A Nanobody Against a DUF4224 Domain, One Swap at a Time

The target is a DUF4224 domain-containing protein from Betaproteobacteria, or perhaps one domain of it. The binder is a nanobody, a single antibody domain that usually grips its target with three loops, CDR1, CDR2 and CDR3, held up by a framework. Everything below, structures and binding effects alike, is computed; nothing has been measured.

Target sequence: MNPTLTASELEAITGYRTPSRQLQTLHDRGFTRAYRNRLGEVVLERPHYDAVCRGEYARTNQTRPTVNTTFLRRAA

Starting design: QVQLVESGGGLVQPGRSLRLSCAASGYAFSILPLAWYRQAPGKQRELVASINPGGSTYYADSVKGRFTISRDNGKNTVYLQMNSLKPEDTAVYYCNVNFNDYWGQGTQVTVSS

Computed backbone of the complex, before any changes:
């Protein structure tokens, strides 16, 4: 089991290959512990990814309009 | 292009069961969180169930014990098994992939005597 997400996994969840865009997407979605290492690679720990996913769904058991706001950020 | 196709909805009597399916195309399914939402007439859309890549599940209190979410990564499909259906479960059910990124068009479930 890899302790951090692989490059292909990061591309799948963010939709980008570019590290700066990956990191921005992750931060916007509430993955606040994601960072770039000294090699410029995005690091996202798997326990952090799982915890944020788990927390976001549990907290959003309220209604969700079709166009609303990302789960990673509260509406404006 | 990502497409989500829901199926399995219909008209059923209270107490019966339905199984919804949502098949996805065009991306790595296994690392993505999956969910089912529903929206009843005149109400806001609500989360029904979710399943994380690691297999952890969440259920709304109103469906806990009756509904089961599962995933088949080999078929890129998420399922919702709905047992002991009640009239209050009547809604359009939506498949959701990767949180708010991808939504299906919805499948109608009607529970009526």
């Amino acid at each position: 089991m890899n302790p951090t997400l692989t490059a292909s996994e990061l591309e799948a969840i963010t939709g980008y290959r570019t590290p700066s865009r990956q990191l921005q997407t992750l931060h916007d979605r509430g993955f606040t512990r994601a960072y770039r290492n000294r090699l410029g690679e995005v690091v996202l720990e798997r326990p952090h990814y799982d915890a944020v996913c788990r927390g976001e769904y549990a907290r959003t058991n309220q209604t969700r309009p079709t166009v609303n706001t990302t789960f990673l950020r509260r509406a404006a | 292009q990502v497409q989500l196709v829901e199926s399995g909805g219909g008209l059923v009597q209270p107490g019966r069961s339905l199984r919804l399916s949502c098949a996805a195309s065009g991306y790595a399914f296994s690392i993505l969180p999956l969910a089912w939402y529903r929206q009843a007439p005149g109400k806001q859309r609500e989360l029904v169930a979710s399943i994380n890549p690691g297999g952890s599940t969440y259920y709304a209190d109103s469906v806990k014990g009756r509904f089961t979410i599962s995933r088949d990564n080999g078929k890129n499909t998420v399922y919702l098994q709905m047992n002991s259906l009640k009239p209050e479960d009547t809604a359009v059910y939506y498949c959701n992939v990767n949180f708010n990124d991808y939504w299906g068009q919805g499948t109608q479930v009607t529970v009526s005597s």

Residues are numbered sequentially along each chain, so binder positions may differ from antibody numbering schemes. In this design CDR1 lies around positions 27 to 35, CDR2 around 50 to 59, and CDR3 around 96 to 101.

How does the starting design sit on the target? The model cannot say reliably. It gives no pose trustworthy enough to read contacts from, so at first we can describe the side chains but not what they touch. Each candidate carries one swap and is compared with the working design, meaning the best design so far. A swap is carried forward only if its candidate is predicted to do better.

The first candidate swaps S to P at position 50, at the start of CDR2. It is predicted to be tolerated, with binding about the same, and the working design stays as it was. P is more rigid than S and has no hydroxyl, but neither version has a reliable pose, so the contacts cannot tell us why the change is neutral.

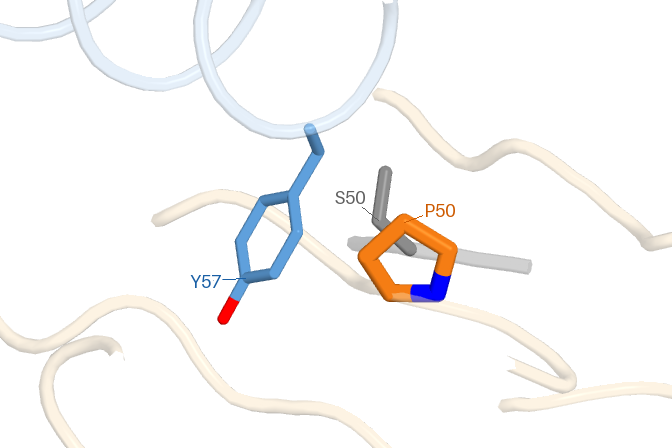
S to P at position 50, with the old side chain in gray, the new one in orange and target residue Y57 in blue. Only one of the repeated predictions is pictured each time, with dashes for its possible hydrogen bonds; the text goes by what most predictions agree on, which may be fewer bonds.

Next comes N to L at position 98, in CDR3. By the score this candidate is on a par with the working design, which is kept. The swap trades a polar amide for a greasy side chain, normally a substantial change. Again there is no dependable pose before or after, and so no contact to explain the result.

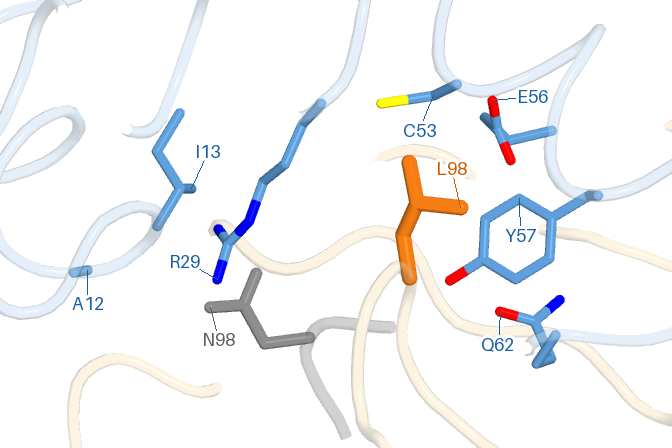
N to L at position 98, drawn with target residues A12, I13, R29, C53, E56, Y57 and Q62.

The next swap is Y to Q at position 58, near the end of CDR2. The candidate is expected to be a stronger binder and becomes the working design. Its pose can now be read: the Q58 side chain hydrogen-bonds to the backbone of the target's R54 and rests against that residue. A plausible reason is that Q's polar amide suits exposed backbone better than Y's large ring does, although the old contacts of Y58 are unknown.

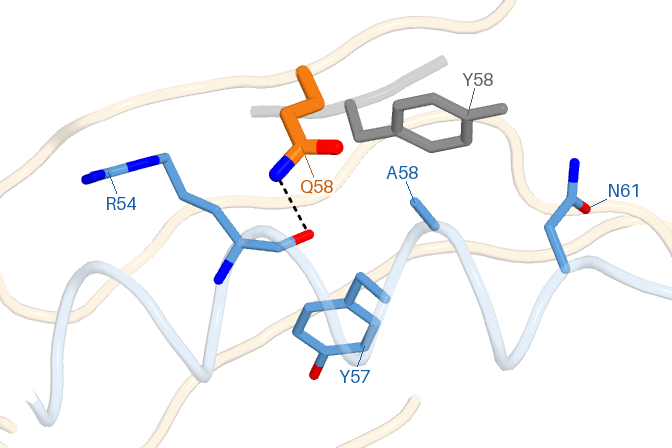
Y to Q at position 58, drawn with target residues R54, Y57, A58 and N61.

With Q58 in place, a candidate swaps P to I at position 53, in the middle of CDR2. It is inferior by the score, and P53 stays. In the working design P53 lies against the ring of the target's Y49. The I53 version has no reliable pose, so what replaces that contact is unknown. One inference is that the compact, rigid P suits Y49 better than a flexible aliphatic chain.

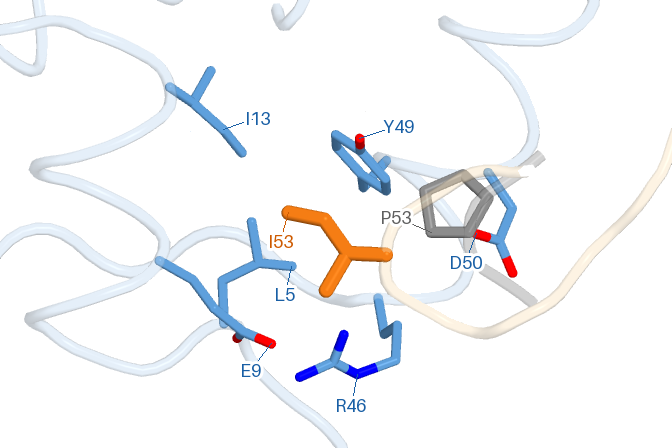
P to I at position 53, drawn with target residues L5, E9, I13, R46, Y49 and D50.

In CDR3, D is swapped to N at position 101. This is predicted to weaken binding, and the working design is unchanged. D101 forms a salt bridge with the target's R29. N is almost the same size but carries no charge, so it cannot keep that salt bridge, which is the likely reason for the loss. The N101 pose itself is too uncertain to read.

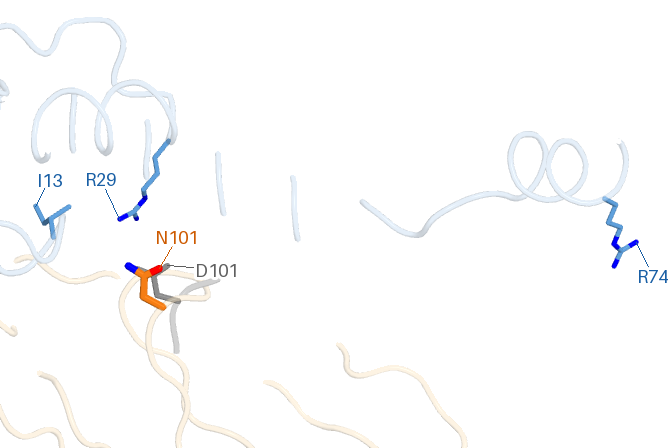
D to N at position 101, drawn with target residues I13, R29 and R74.

Another CDR3 candidate swaps N to W at position 96. The swap is computed to be unfavorable, so N96 is retained. N96 hydrogen-bonds to the target's Y57 in the working design. W is far larger, and probably does not fit where the small amide sat, but without a reliable pose for W96 this remains a guess.

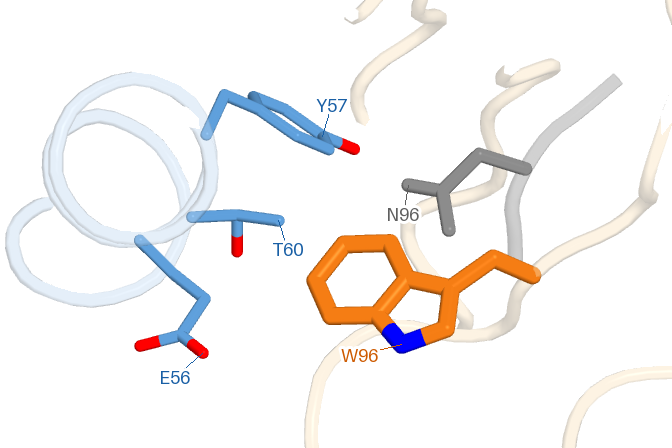
N to W at position 96, drawn with target residues E56, Y57 and T60.

L to R at position 34, at the end of CDR1, puts a long, positively charged side chain in place of a greasy one. Binding is predicted to hold steady, neither better nor worse, and the swap is not carried forward. Both L34 and R34 only graze the target's Y57. With so little contact on either side of the swap, there is probably little to win or lose here.

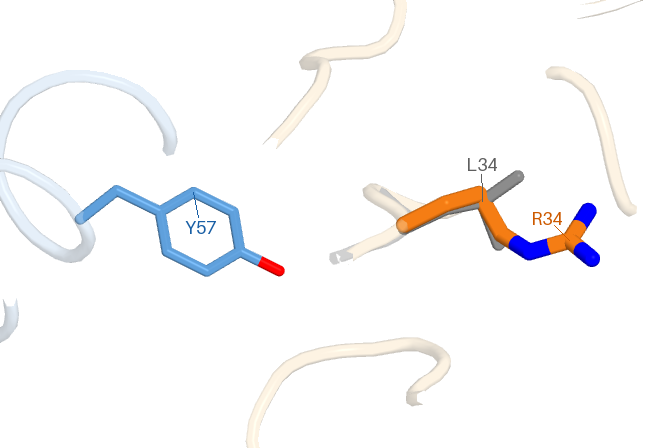
L to R at position 34, drawn with target residue Y57.

Two positions earlier in CDR1, L is swapped to I at position 32. The candidate is expected to be a much weaker binder, and L32 stays. L32 nestles against A12 and I13 of the target, a small hydrophobic patch. I is equally greasy and has the same number of atoms, so the difference probably lies in its shape, since it branches closer to the backbone. No reliable pose of I32 is available to confirm this.

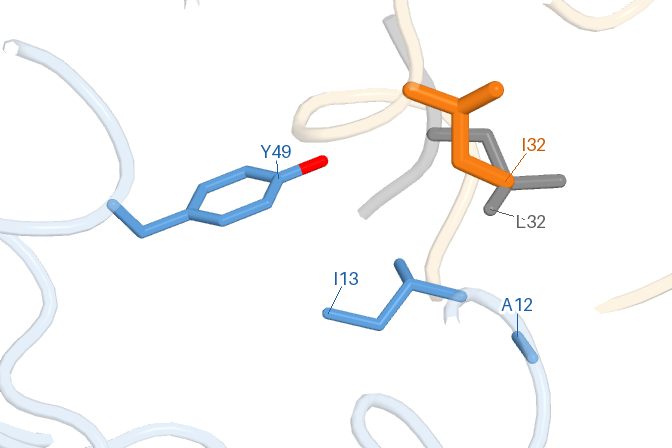
L to I at position 32, drawn with target residues A12, I13 and Y49.

Back in CDR2, N is swapped to V at position 52. This candidate is superior by a wide margin in the score and becomes the working design. N52 rested on the target's C53 and R54; V52 keeps both and adds Y57. A greasy side chain plausibly suits the C53 and Y57 surfaces better than a polar amide. Other contacts appear too: binder Y27 hydrogen-bonds to E11, L47 meets T60, and S56 meets R54. They may share in the gain.

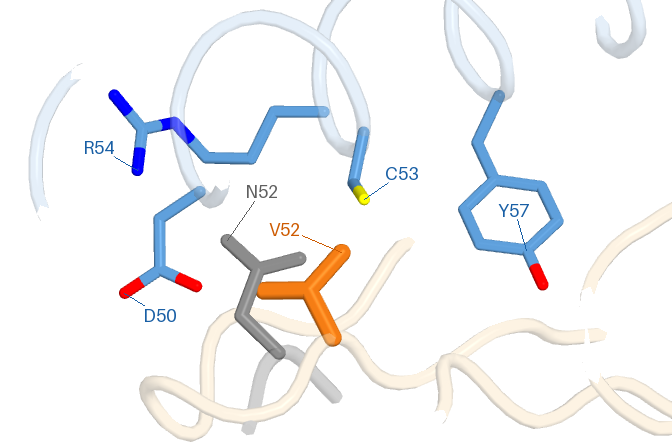
N to V at position 52, drawn with target residues D50, C53, R54 and Y57.

The next swap, A to E at position 28, is in CDR1. It is predicted to be advantageous and is carried forward. A28 made only slight contact with the target's S8 and A12. E28 reaches further: it hydrogen-bonds to S8 and lies against S8, E9 and A12. There is a cost, since E28 and the target's E9 are both negative and close together. The inference is that the added contact outweighs the repulsion.

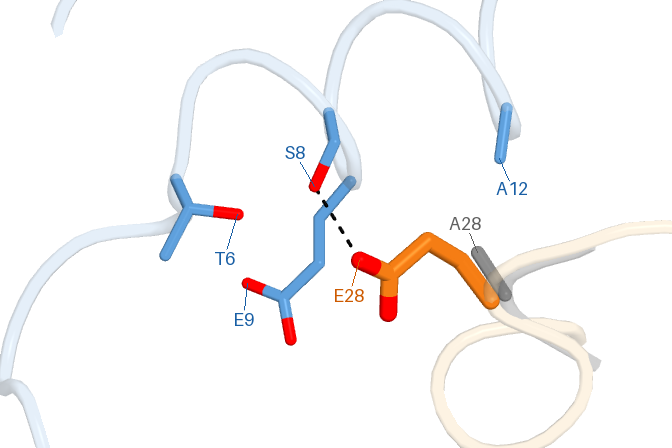
A to E at position 28, drawn with target residues T6, S8, E9 and A12.

One candidate revisits position 58, swapping Q back to Y in the improved design. It is predicted to be strongly damaging, and Q58 stays. By now the Q58 side chain hydrogen-bonds to the backbone of both R54 and A58 and packs against Y57 and A58. Y58 gives up all of that and leans on N61 instead. Contacts from binder residues P33, L34 and Y59 to the target's C53, Y57 and N61 go as well. Y's bulky ring probably cannot take the place of the slimmer, polar Q.

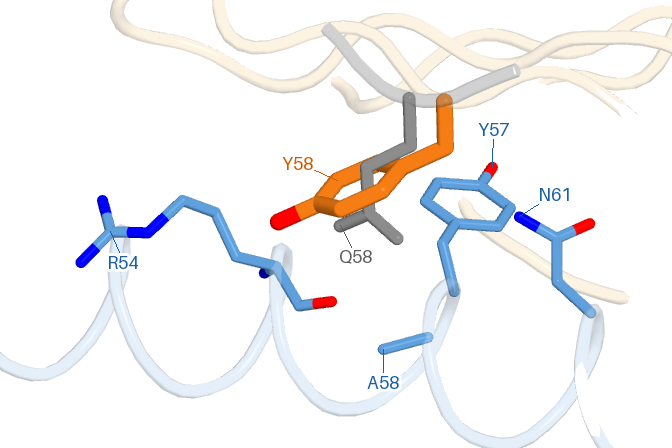
Q to Y at position 58, drawn with target residues R54, Y57, A58 and N61.

Position 50 is also revisited, this time with S to T, which adds a single methyl group. Binding is predicted to weaken greatly, so S50 remains. The local contact hardly changes, as both side chains rest on the target's Y57. The losses are elsewhere: Y27's hydrogen bond to E11, the L34 backbone's hydrogen bond to Y57, and L47's packing on N61. Perhaps the extra bulk shifts the binder slightly, but the contacts do not prove it.

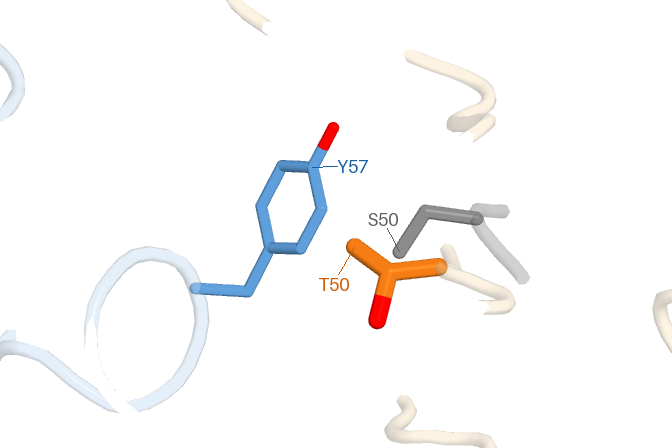
S to T at position 50, drawn with target residue Y57.

In CDR3, a candidate swaps N to D at position 100, adding a negative charge. The score puts it level with the working design, which is kept. Neither N100 nor D100 holds a steady contact with the target, which fits the lack of effect. V52 does pick up packing on the target's D50, with no visible benefit to predicted binding.

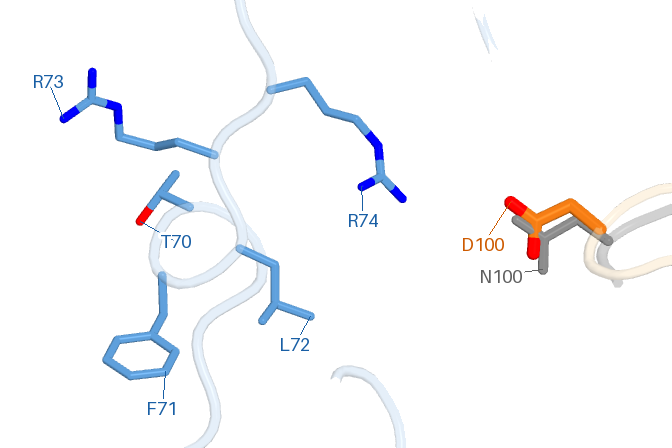
N to D at position 100, drawn with target residues T70, F71, L72, R73 and R74.

I to N at position 31 tests the middle of CDR1. The candidate is far inferior by the score, and I31 stays. I31 packs on L5, E9, I13 and Y49 of the target, while its backbone hydrogen-bonds to Y49. N31 keeps the backbone bond and gains a hydrogen bond to E9, but the packing is gone. Nearby, E28 loses its contacts with S8, and Y27 trades its bond to E11 for one to the backbone of A12. A polar side chain is probably a poor substitute in a largely greasy pocket.

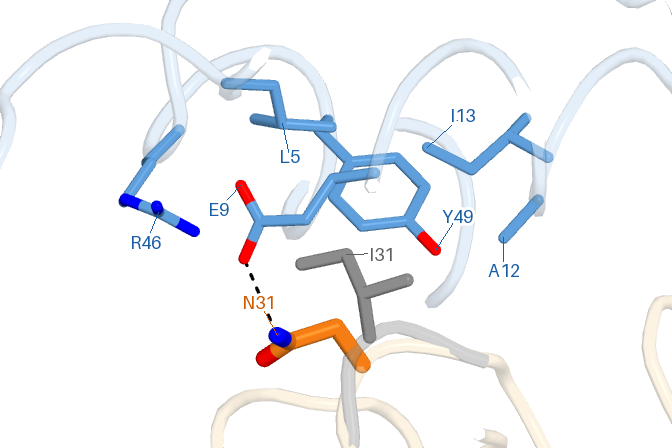
I to N at position 31, drawn with target residues L5, E9, A12, I13, R46 and Y49.

The same residue is then swapped from I to D. This, too, is computed to be highly unfavorable, and the working design does not change. D31 has no reliable pose, so its contacts cannot be listed. Like N, D is polar and cannot replace I's greasy packing; its negative charge would probably also sit badly near the target's E9.

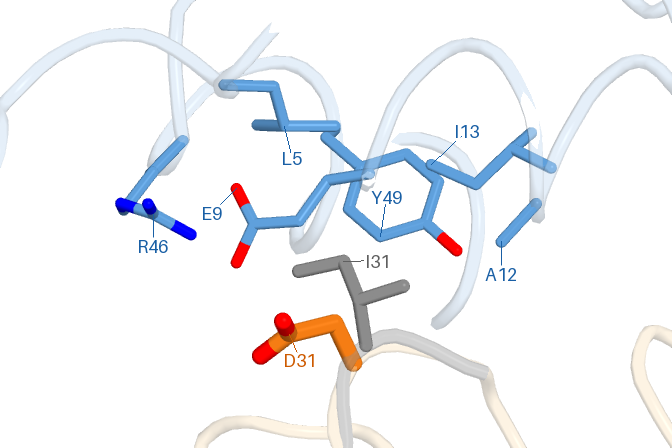
I to D at position 31, with the new side chain laid onto the earlier design's pose and target residues L5, E9, A12, I13, R46 and Y49 drawn.

Position 28 returns with a swap from E to H. The candidate is expected to be a far weaker binder, and E28 is kept. This is a puzzle, because H28 retains the hydrogen bond to S8 and the packing on S8, E9 and A12, and it removes the clash of like charges with E9. What disappears is nearby: Y27's hydrogen bond to E11 and packing on A12, and I31's packing on L5. Those losses fit the result, but nothing shows why H should cause them.

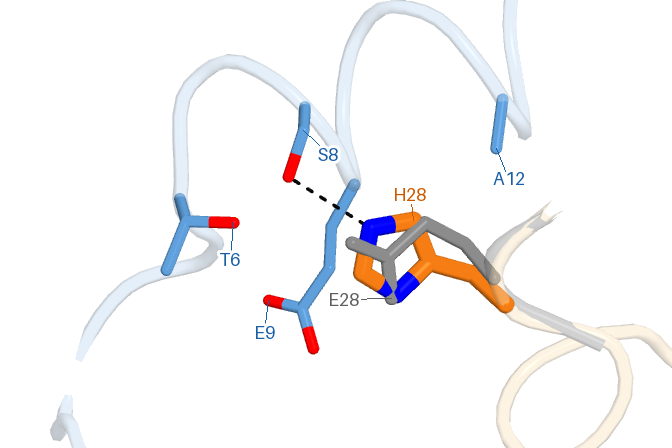
E to H at position 28, drawn with target residues T6, S8, E9 and A12.

Now G is swapped to S at position 54, in the turn of CDR2. This is predicted to strengthen binding, and S54 joins the working design. The backbone of G54 already hydrogen-bonds to the target's D50. S54 keeps that bond, and its side chain adds another to the same residue, which G, having no side chain, could not do. V52 also comes to rest on D50. The extra polar contact is a likely reason for the gain.

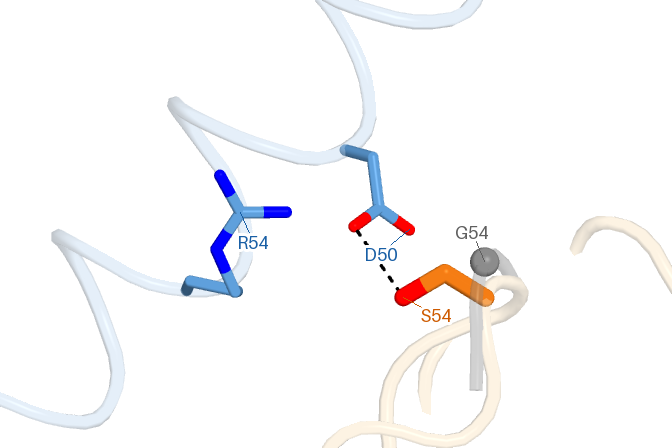
G to S at position 54, drawn with target residues D50 and R54.

That candidate is the best design of the series. It carries four swaps from the start, Y to Q at position 58, N to V at 52, A to E at 28 and G to S at 54, and is predicted to bind far better than the starting design, with a pose the model now holds confidently.

Best design: QVQLVESGGGLVQPGRSLRLSCAASGYEFSILPLAWYRQAPGKQRELVASIVPSGSTQYADSVKGRFTISRDNGKNTVYLQMNSLKPEDTAVYYCNVNFNDYWGQGTQVTVSS

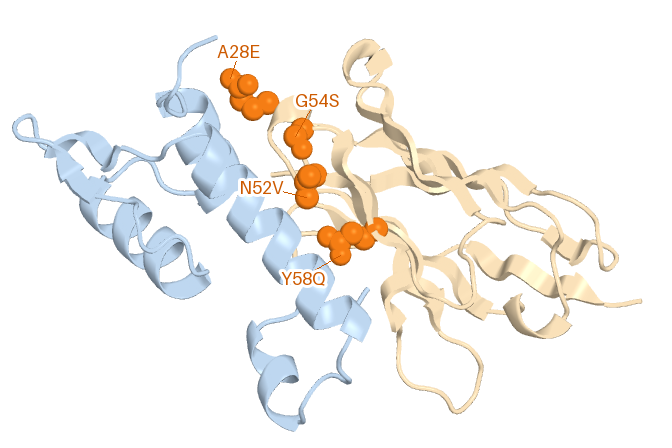
The whole complex, with the target in pale blue, the binder in pale orange, and the side chains that differ from the starting design as orange spheres.

What does this target want from a binder? The predictions favor a CDR1 that fills the greasy patch around L5, A12, I13 and Y49. Position 31 wants I, and both polar replacements are heavily penalized. Position 32 wants L specifically, since even I does poorly. At position 28, E is favored over both A and H, although H's failure is not explained by its own contacts.

CDR2 covers the stretch from Y49 to N61, and the predictions ask for a different character at each position. Position 52 favors a small greasy side chain against C53, R54 and Y57. Position 53 favors P beside Y49. Position 54 favors a small hydroxyl that can reach D50. Position 58 favors Q, which bonds to the backbone of R54 and A58; Y loses in both comparisons there. Position 50 is best left as S beside Y57: T is costly, while P looked neutral only in the starting design, whose pose could not be read.

In CDR3, position 101 needs a negative charge to pair with R29. W is disfavored at position 96, though N96's bond to Y57 is not among the contacts of the best design. N98 now bonds to the backbone of I13, so its early tolerance of L may not carry over. F99, against C53, E56 and Y57, and L47 in the framework, against Y57, T60 and N61, also appear to carry the interface, but neither was varied. Positions 34 and 100 look tolerant, and so offer little leverage.

The things to avoid, then, are polar side chains in the CDR1 patch, bulk at positions 50, 58 and 96, and loss of the charge at 101. Even a swap that keeps its own contacts can be predicted to fail when its neighbors lose theirs, so it pays to read the whole interface each time.